Side-chain changes in a minibinder against a Helotiales protein

The target was an aminoglycoside phosphotransferase domain-containing protein from Helotiales.

Target sequence: MSATLLPSYCCYGFFGAVDGTHLSHHLFYWPKYPVHVSGPFSNESDLIKGFAAKSRLNAEDNDRISYLANFYEEQLMVSLAVEGRAPVFTHCDLQRKNILVEEVQGTAKDEKDFRISLVDWESAGWYPVYWEYFVAFISLKWDDDWCSKFAQAVDAWPAEAGMMKIVYQDLWL

Starting binder sequence: MSEPRRLVDVDAVPEGDRVRITFTLRDADGELSEVTVSLPAAATAENPGDPAAYFYEFLRRAQREGARR

The two are predicted to dock like this:
């Protein structure tokens, strides 16, 4: 009921959209959203197996074999699916254009302050702990300092983001 | 006082015991404008050596508010 800290309780072991359906980030996309690729997942291991499954499906469409899928299940799994890390609520699209700023009256008569709102929550859901940081990391341009600024608002997961770059490049859509 | 606008850039500059935070914002018509706020450095974070920490704290809070939905 509403008397509990509802978001944190719903996070245990569940990776999926706010409404309990599949994850909306394009890395989880496959036609018809099969559960084993798109979720919802009961644990992070199944989420990572989803990447492997998608990699194999892409390779099969091209009459090839995905050795990266084996790498995900055999080696990447050990580093990414760390026991004891619960899913976290993730906006999943924290671009500057989705951050609204409003000027407001400050504490003192002549002071101004600001208020922030976030919009465009359609990709939000329960993702691995590193997902907000990872999404910002993959959008990094060599001459754009946003990623370094944004890292002060979220926990940094540089090792996980680096590993996920391999997955991102493999499953690119 | 003003209506919310979309963030384009944010910078912060220490000024003595205050911090000046400047937002570059875009309205619904695509027009850019700048908004500057001057806040006591003591109000900007547990680590006041980072002038923009106050903005990042509010961004973090906004994310948490989304989770309560």
């Amino acid at each position: 009921m509403s008397a509990t800290l509802l978001p944190s309780y719903c996070c245990y072991g569940f990776f999926g959209a706010v409404d309990g359906t599949h994850l909306s980030h394009h890395l989880f996309y496959w036609p018809k959203y099969p559960v084993h690729v798109s979720g919802p997942f009961s644990n992070e291991s199944d989420l990572i197996k989803g990447f492997a499954a998608k990699s194999r499906l892409n390779a099969e469409d091209n009459d090839r074999i995905s050795y990266l899928a084996n790498f995900y299940e055999e080696q990447l799994m050990v580093s990414l699916a760390v026991e004891g890390r619960a899913p976290v609520f993730t906006h999943c699209d924290l671009q500057r254009k989705n951050i609204l700023v409003e000027e407001v009256q400050g504490t003192a008569k002549d002071e101004k302050d600001f208020r922030i709102s976030l919009v465009d929550w359609e990709s939000a859901g329960w993702y691995p702990v590193y997902w907000e940081y990872f999404v910002a990391f993959i959008s990094l341009k060599w001459d754009d300092d946003w990623c370094s600024k944004f890292a002060q608002a979220v926990d940094a997961w540089p090792a996980e983001a680096g590993m996920m770059k391999i997955v991102y490049q493999d499953l690119w859509l | 006082m003003s209506e919310p606008r979309r963030l384009v850039d944010v910078d912060a500059v220490p000024e003595g015991d205050r911090v000046r935070i400047t937002f570059t914002l875009r309205d619904a018509d695509g027009e850019l404008s700048e908004v500057t706020v001057s806040l006591p450095a003591a109000a900007t974070a547990e680590n006041p050596g980072d002038p923009a920490a106050y903005f990042y704290e509010f961004l973090r809070r906004a994310q948490r508010e989304g989770a309560r939905r």

All structures and outcomes below were computed, and none has been tested by experiment.

Trial 1. Our calculations indicated that Pro4Ile disfavored complex formation relative to the template, meaning the best design so far, here the starting binder. Pro4, in the loop before the binder's first strand, rested against target Leu100 and Glu102, whereas isoleucine only grazed Leu100. The compact ring probably fitted this surface better than a branched side chain, and proline stayed.

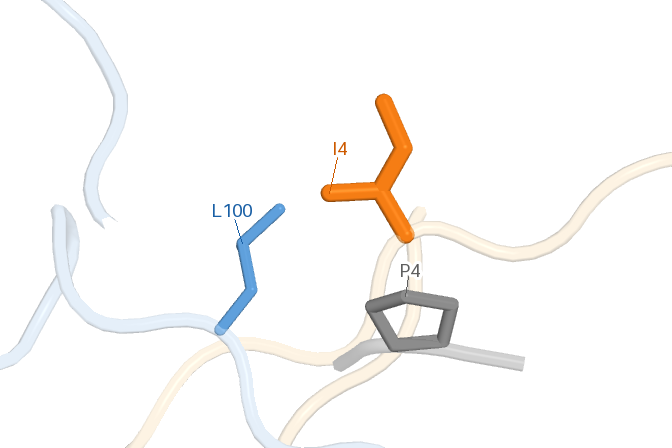
Pro4Ile near target Leu100, with the old binder laid onto the new pose, the old side chain gray, the new one orange and the target blue. Here and below, any dashes link polar atoms that lie close in one sampled model; some don't hold up in repeat predictions, and the text doesn't count them.

Trial 2. Predicted binding under Leu25Ile + Leu59Met was impaired. On the binder's second strand, Leu25 lay against target Val101, which isoleucine hardly reached. In the helix, Leu59 met target Ile99, Ile116, Phe150 and Ala153, while methionine kept only Ile99 and Ala153. Both mutations thinned the nonpolar packing, so neither could be blamed alone, and both were dropped.

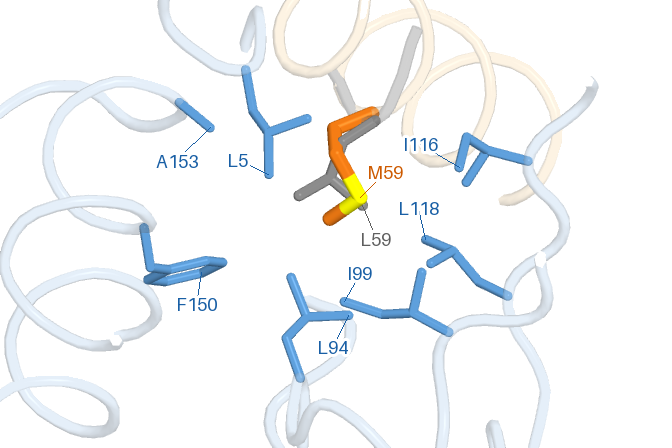
Leu59Met among target residues including Ile99, Ile116, Phe150 and Ala153.

Trial 3. Set against the template, Gln63Val was computed to be about equivalent. This helix position gave up a hydrogen bond to target Glu132 and instead touched target Leu94 and Leu118. The new nonpolar contacts may have offset the lost polar one. Glutamine was retained.

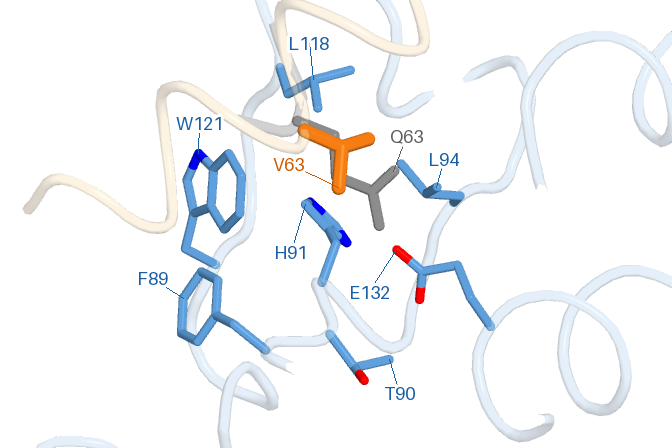
Gln63Val with target residues including Leu94, Leu118 and Glu132.

Trial 4. With Phe58Tyr, predicted binding came out stronger than for the template. The ring, on the binder's helix, still lay against target Phe114 and Ile116, and now also touched and hydrogen-bonded to target Asp113. The hydroxyl plausibly supplied a partner for that carboxylate at no cost in packing. Elsewhere, binder Leu39 reached target Phe114 and binder Phe55 reached target Trp146, although binder Asp11 lost its salt bridge to target Lys149. This variant became the template.

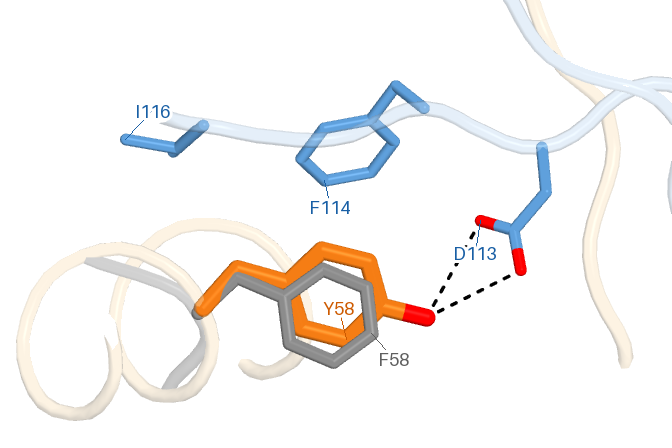
Phe58Tyr beside target Asp113, Phe114 and Ile116.

Trial 5. When Gln63Arg was made, modelled recognition of the target continued essentially unaltered. In the new template, Gln63 touched target Leu118 and hydrogen-bonded to Glu132 and the backbone of Phe89. Arginine replaced these with a salt bridge to Glu132 and packing against target Leu94 and Val154, apparently an even exchange. It was not carried forward.

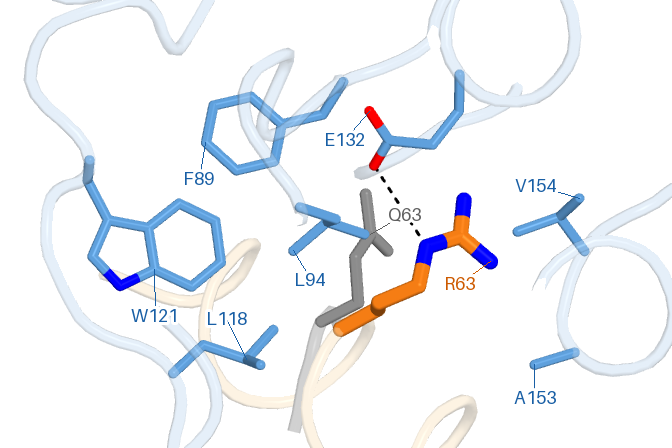
Gln63Arg with target residues including Phe89, Leu94, Glu132 and Val154.

Trial 6. The Ala45Pro form of the binder was predicted to grip the target about as tightly as the template. Neither residue made a lasting target contact from this loop, which probably explains why a more rigid backbone mattered little. Alanine stayed.

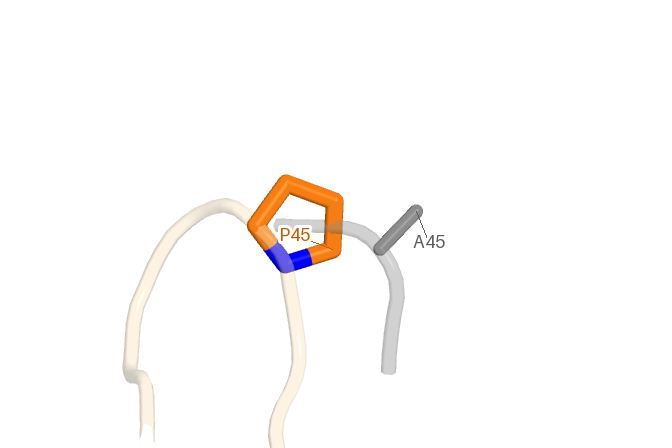
Ala45Pro, with no target residue near enough to be drawn.

Trial 7. Our calculations indicated that Asp9Gln + Phe55Gln strongly disfavored complex formation. On the first strand, Asp9 had formed a salt bridge with target Lys149 while lying near the like-charged Asp145. In the helix, Phe55 had nestled against target Phe114, Ile116 and Trp146. The variant could not be placed reliably, so its contacts were unknown. A polar amide would be expected to suit Phe55's hydrophobic surroundings poorly, but the two effects were not separated. Both mutations were discarded.

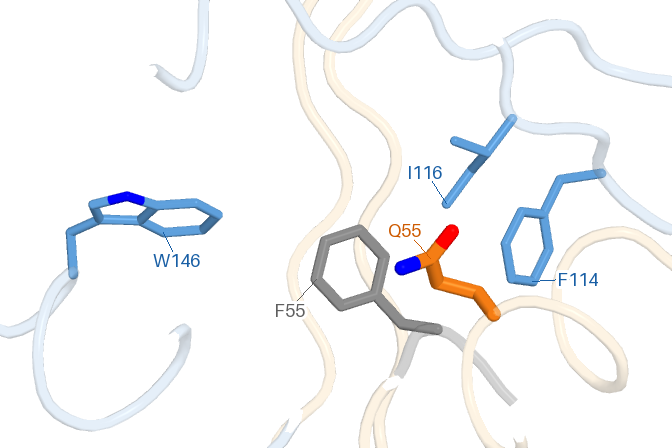
Phe55Gln laid onto the earlier design's pose, near target Phe114, Ile116 and Trp146.

Trial 8. Under Tyr56Gly, computed binding was impaired. Tyr56 had reached from the binder's helix to target Lys149, Gln152 and Ala153, while glycine merely brushed Ala153. Binder Leu59 also lost contact with target Ile99 and Ile116, despite some gains elsewhere. Lost packing and glycine's low helix propensity may both have contributed, and the template stood.

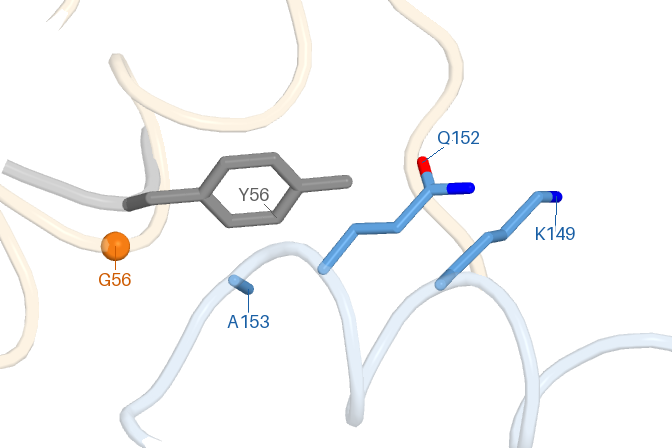
Tyr56Gly facing target Lys149, Gln152 and Ala153.

Trial 9. Compared with the template, Phe23Thr was predicted to bind worse. Phe23, on the second strand, spanned target Val101 and Phe114, but threonine reached only Phe114. Binder Leu39 and Tyr54 also left Phe114, although binder Val35 gained it. The large ring seemed to support its neighbors' packing as well as its own, and it was kept.

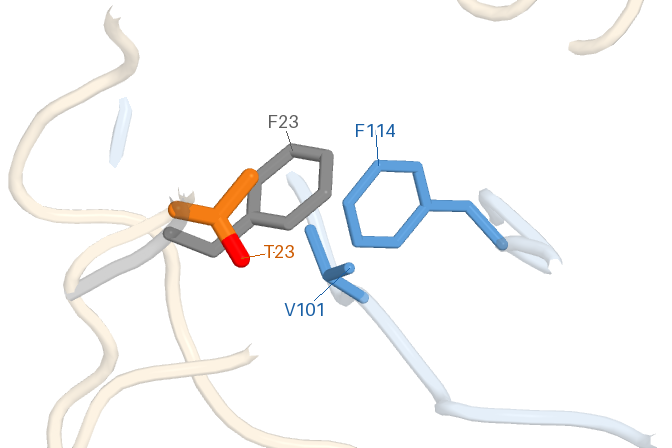
Phe23Thr beside target Val101 and Phe114.

Trial 10. With Ser38Thr, modelled binding came out about equal to the template's. Serine on the third strand only skimmed target Glu111 and Lys112, and threonine only Lys112. An extra methyl group presumably had little to engage there, and the mutation was not adopted.

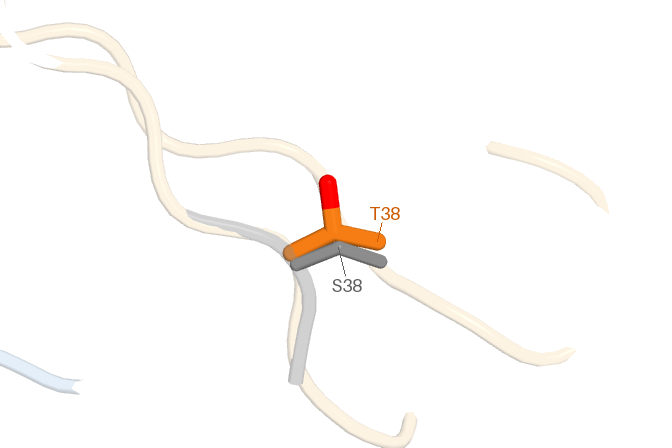
Ser38Thr, with no target residue within drawing distance.

Trial 11. When Leu59Phe was made, predicted recognition of the target deteriorated. Phenylalanine kept target Ile99 and Ala153 but exchanged Ile116 for Leu94. Further along the helix, binder Arg60 lost its packing with target Ala153, and binder Gln63 its hydrogen bond to the backbone of target Phe89. The site appeared to select for shape as well as hydrophobicity, and leucine remained.

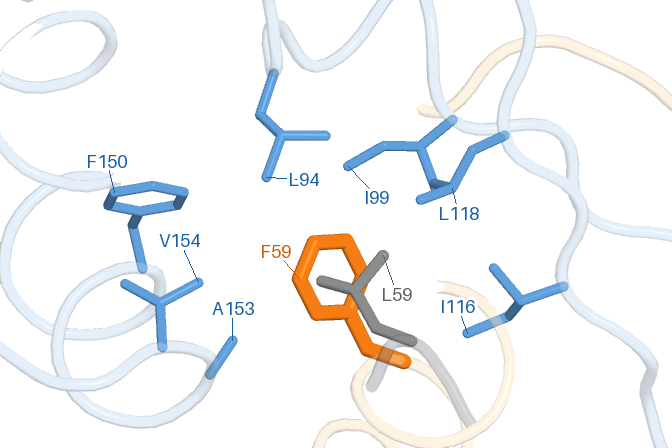
Leu59Phe among target residues including Leu94, Ile99, Ile116 and Ala153.

Trial 12. The Tyr58Phe + Arg69Tyr form was predicted to grip the target less tightly. Phe58 still met target Phe114 and Ile116 but lost the hydrogen bond to Asp113. Position 69, at the binder's C-terminus, had no stable target contact with either residue. Since trial 4 had isolated the opposite change at position 58, the missing hydroxyl was the likelier cause. Neither mutation was kept.

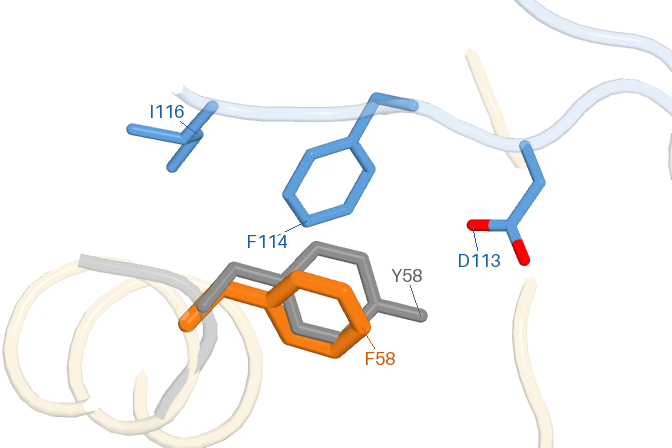
Tyr58Phe beside target Asp113, Phe114 and Ile116.

Trial 13. Our calculations indicated that Phe23Leu strongly disfavored complex formation. Leucine still touched target Val101 and Phe114, but binder Leu39 lost target Asp113 and Phe114, and binder Phe55 lost target Trp146. This again suggested that the ring organized the surrounding packing, although the contacts did not explain why the loss was larger than with threonine. Phenylalanine stayed.

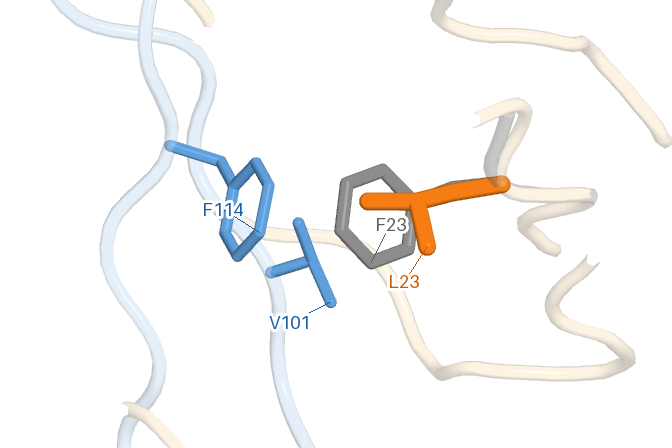
Phe23Leu beside target Val101 and Phe114.

Trial 14. Predicted binding under Leu7Glu + Tyr58Phe was severely impaired, and no dependable arrangement of the complex emerged. Leu7, on the first strand, had paired its backbone with target Ile99 and set its side chain among target Arg96, Ile99, Val101 and Trp146. Tyr58 had hydrogen-bonded to target Asp113. Earlier designs with Phe58 still docked, so a carboxylate in the largely nonpolar Leu7 site was the more probable disruption, though it was never tried alone. The template was unchanged.

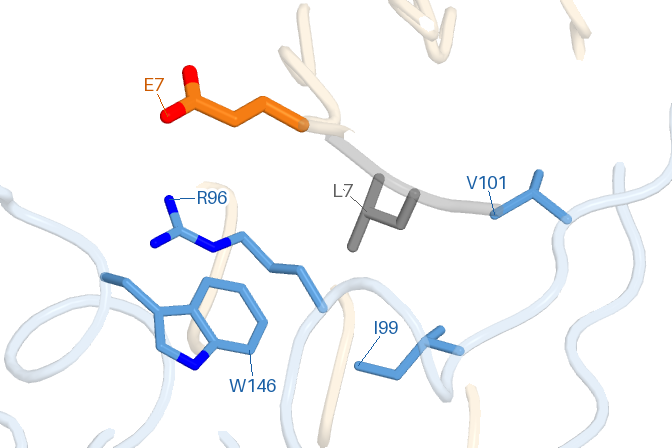
Leu7Glu laid onto the earlier design's pose, among target Arg96, Ile99, Val101 and Trp146.

Trial 15. Against the template, Val37His was computed to be worse. On the third strand, histidine kept valine's contacts with target Lys112, Asp113 and Phe114 and added Glu103. However, binder Leu39 lost target Asp113, and binder Leu59 lost target Ile116. The bulkier, more polar ring may have disturbed nearby packing, and valine was retained.

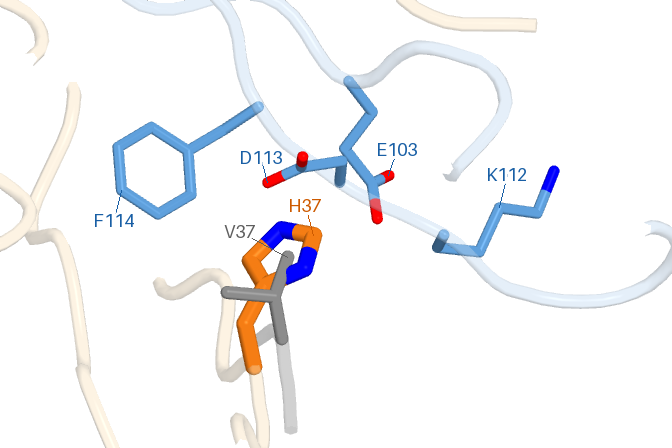
Val37His with target Glu103, Lys112, Asp113 and Phe114.

Trial 16. With Tyr56His + Tyr58Arg, predicted binding came out stronger than for the template. His56 kept the packing against target Gln152 and Ala153 and hydrogen-bonded to the backbone of Lys149, a residue that tyrosine had simply leaned on. Arg58 formed a salt bridge with target Asp113 in place of tyrosine's hydrogen bond, bonded to the backbone of Phe114, and still lay along Phe114 and Ile116. Arginine plausibly suited this spot because its hydrocarbon stem can cover nonpolar surface while its charged tip meets an acid. Salt bridges also appeared from binder Asp11 to target Lys149 and from binder Arg60 to target Asp155. Neither mutation could be credited alone, and both entered the template.

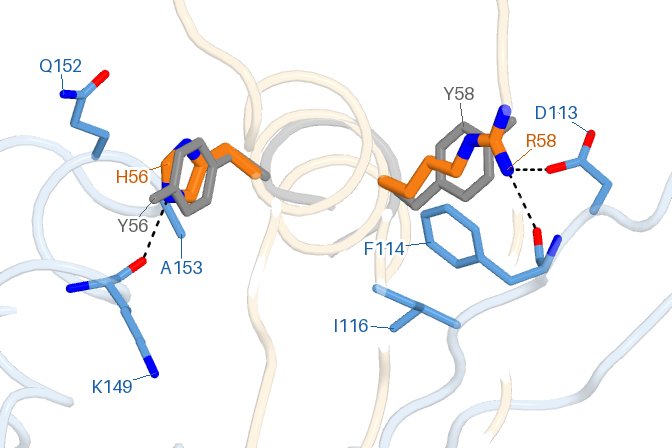
Tyr56His + Tyr58Arg with target Asp113, Phe114, Ile116, Lys149, Gln152 and Ala153.

Trial 17. When Phe23Arg was made, modelled recognition of the target deteriorated sharply, leaving no trustworthy pose from which to read new contacts. A charged side chain was probably ill suited to target Val101 and Phe114, the nonpolar pair that phenylalanine had covered. Like threonine and leucine, arginine also lacked the aromatic ring. The mutation was rejected.

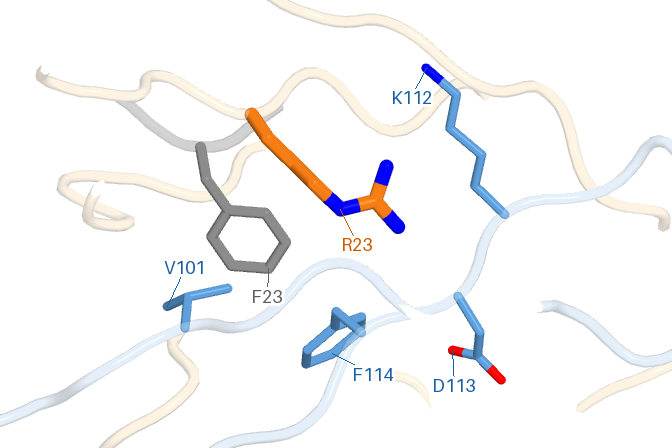
Phe23Arg laid onto the earlier design's pose, near target Val101, Lys112, Asp113 and Phe114.

The best design overall came from trial 16. It differed from the start by Tyr56His + Phe58Arg and was predicted to bind far better, with a confidently modelled interface.

Final binder sequence: MSEPRRLVDVDAVPEGDRVRITFTLRDADGELSEVTVSLPAAATAENPGDPAAYFHERLRRAQREGARR

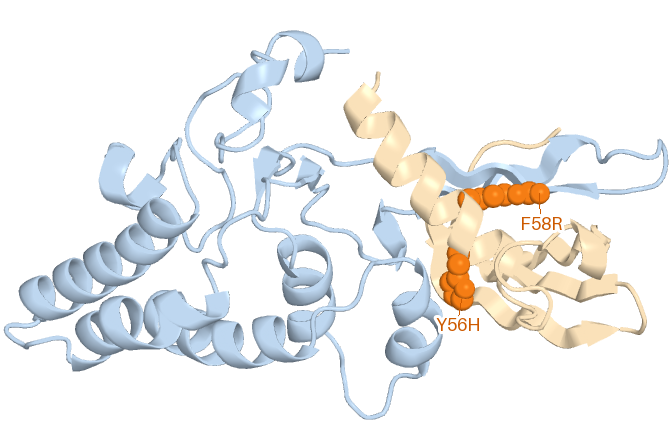
The whole final complex, with the target pale blue, the binder pale orange and the side chains that differ from the start as orange spheres.

The predictions favored a binder that paired its first strand with the target's backbone at Ile99 and Val101 and covered target Ile99, Val101, Phe114, Ile116 and Trp146 with closely fitting nonpolar side chains. Single mutations supported binder Phe23 most strongly, along with Leu59, Val37 and, at the edge, Pro4. The case for Leu7 and Phe55 rested on paired mutations.

Around that core, the predictions favored a side chain at binder position 58 that could both pack and bond to target Asp113: tyrosine over phenylalanine, and best of all arginine together with histidine at 56. Positions 38, 45 and 63 tolerated the substitutions tried. The calculations argued against glycine at 56, against polar or charged residues in the core, and against assuming that one hydrophobic side chain could stand in for another at 23 or 59.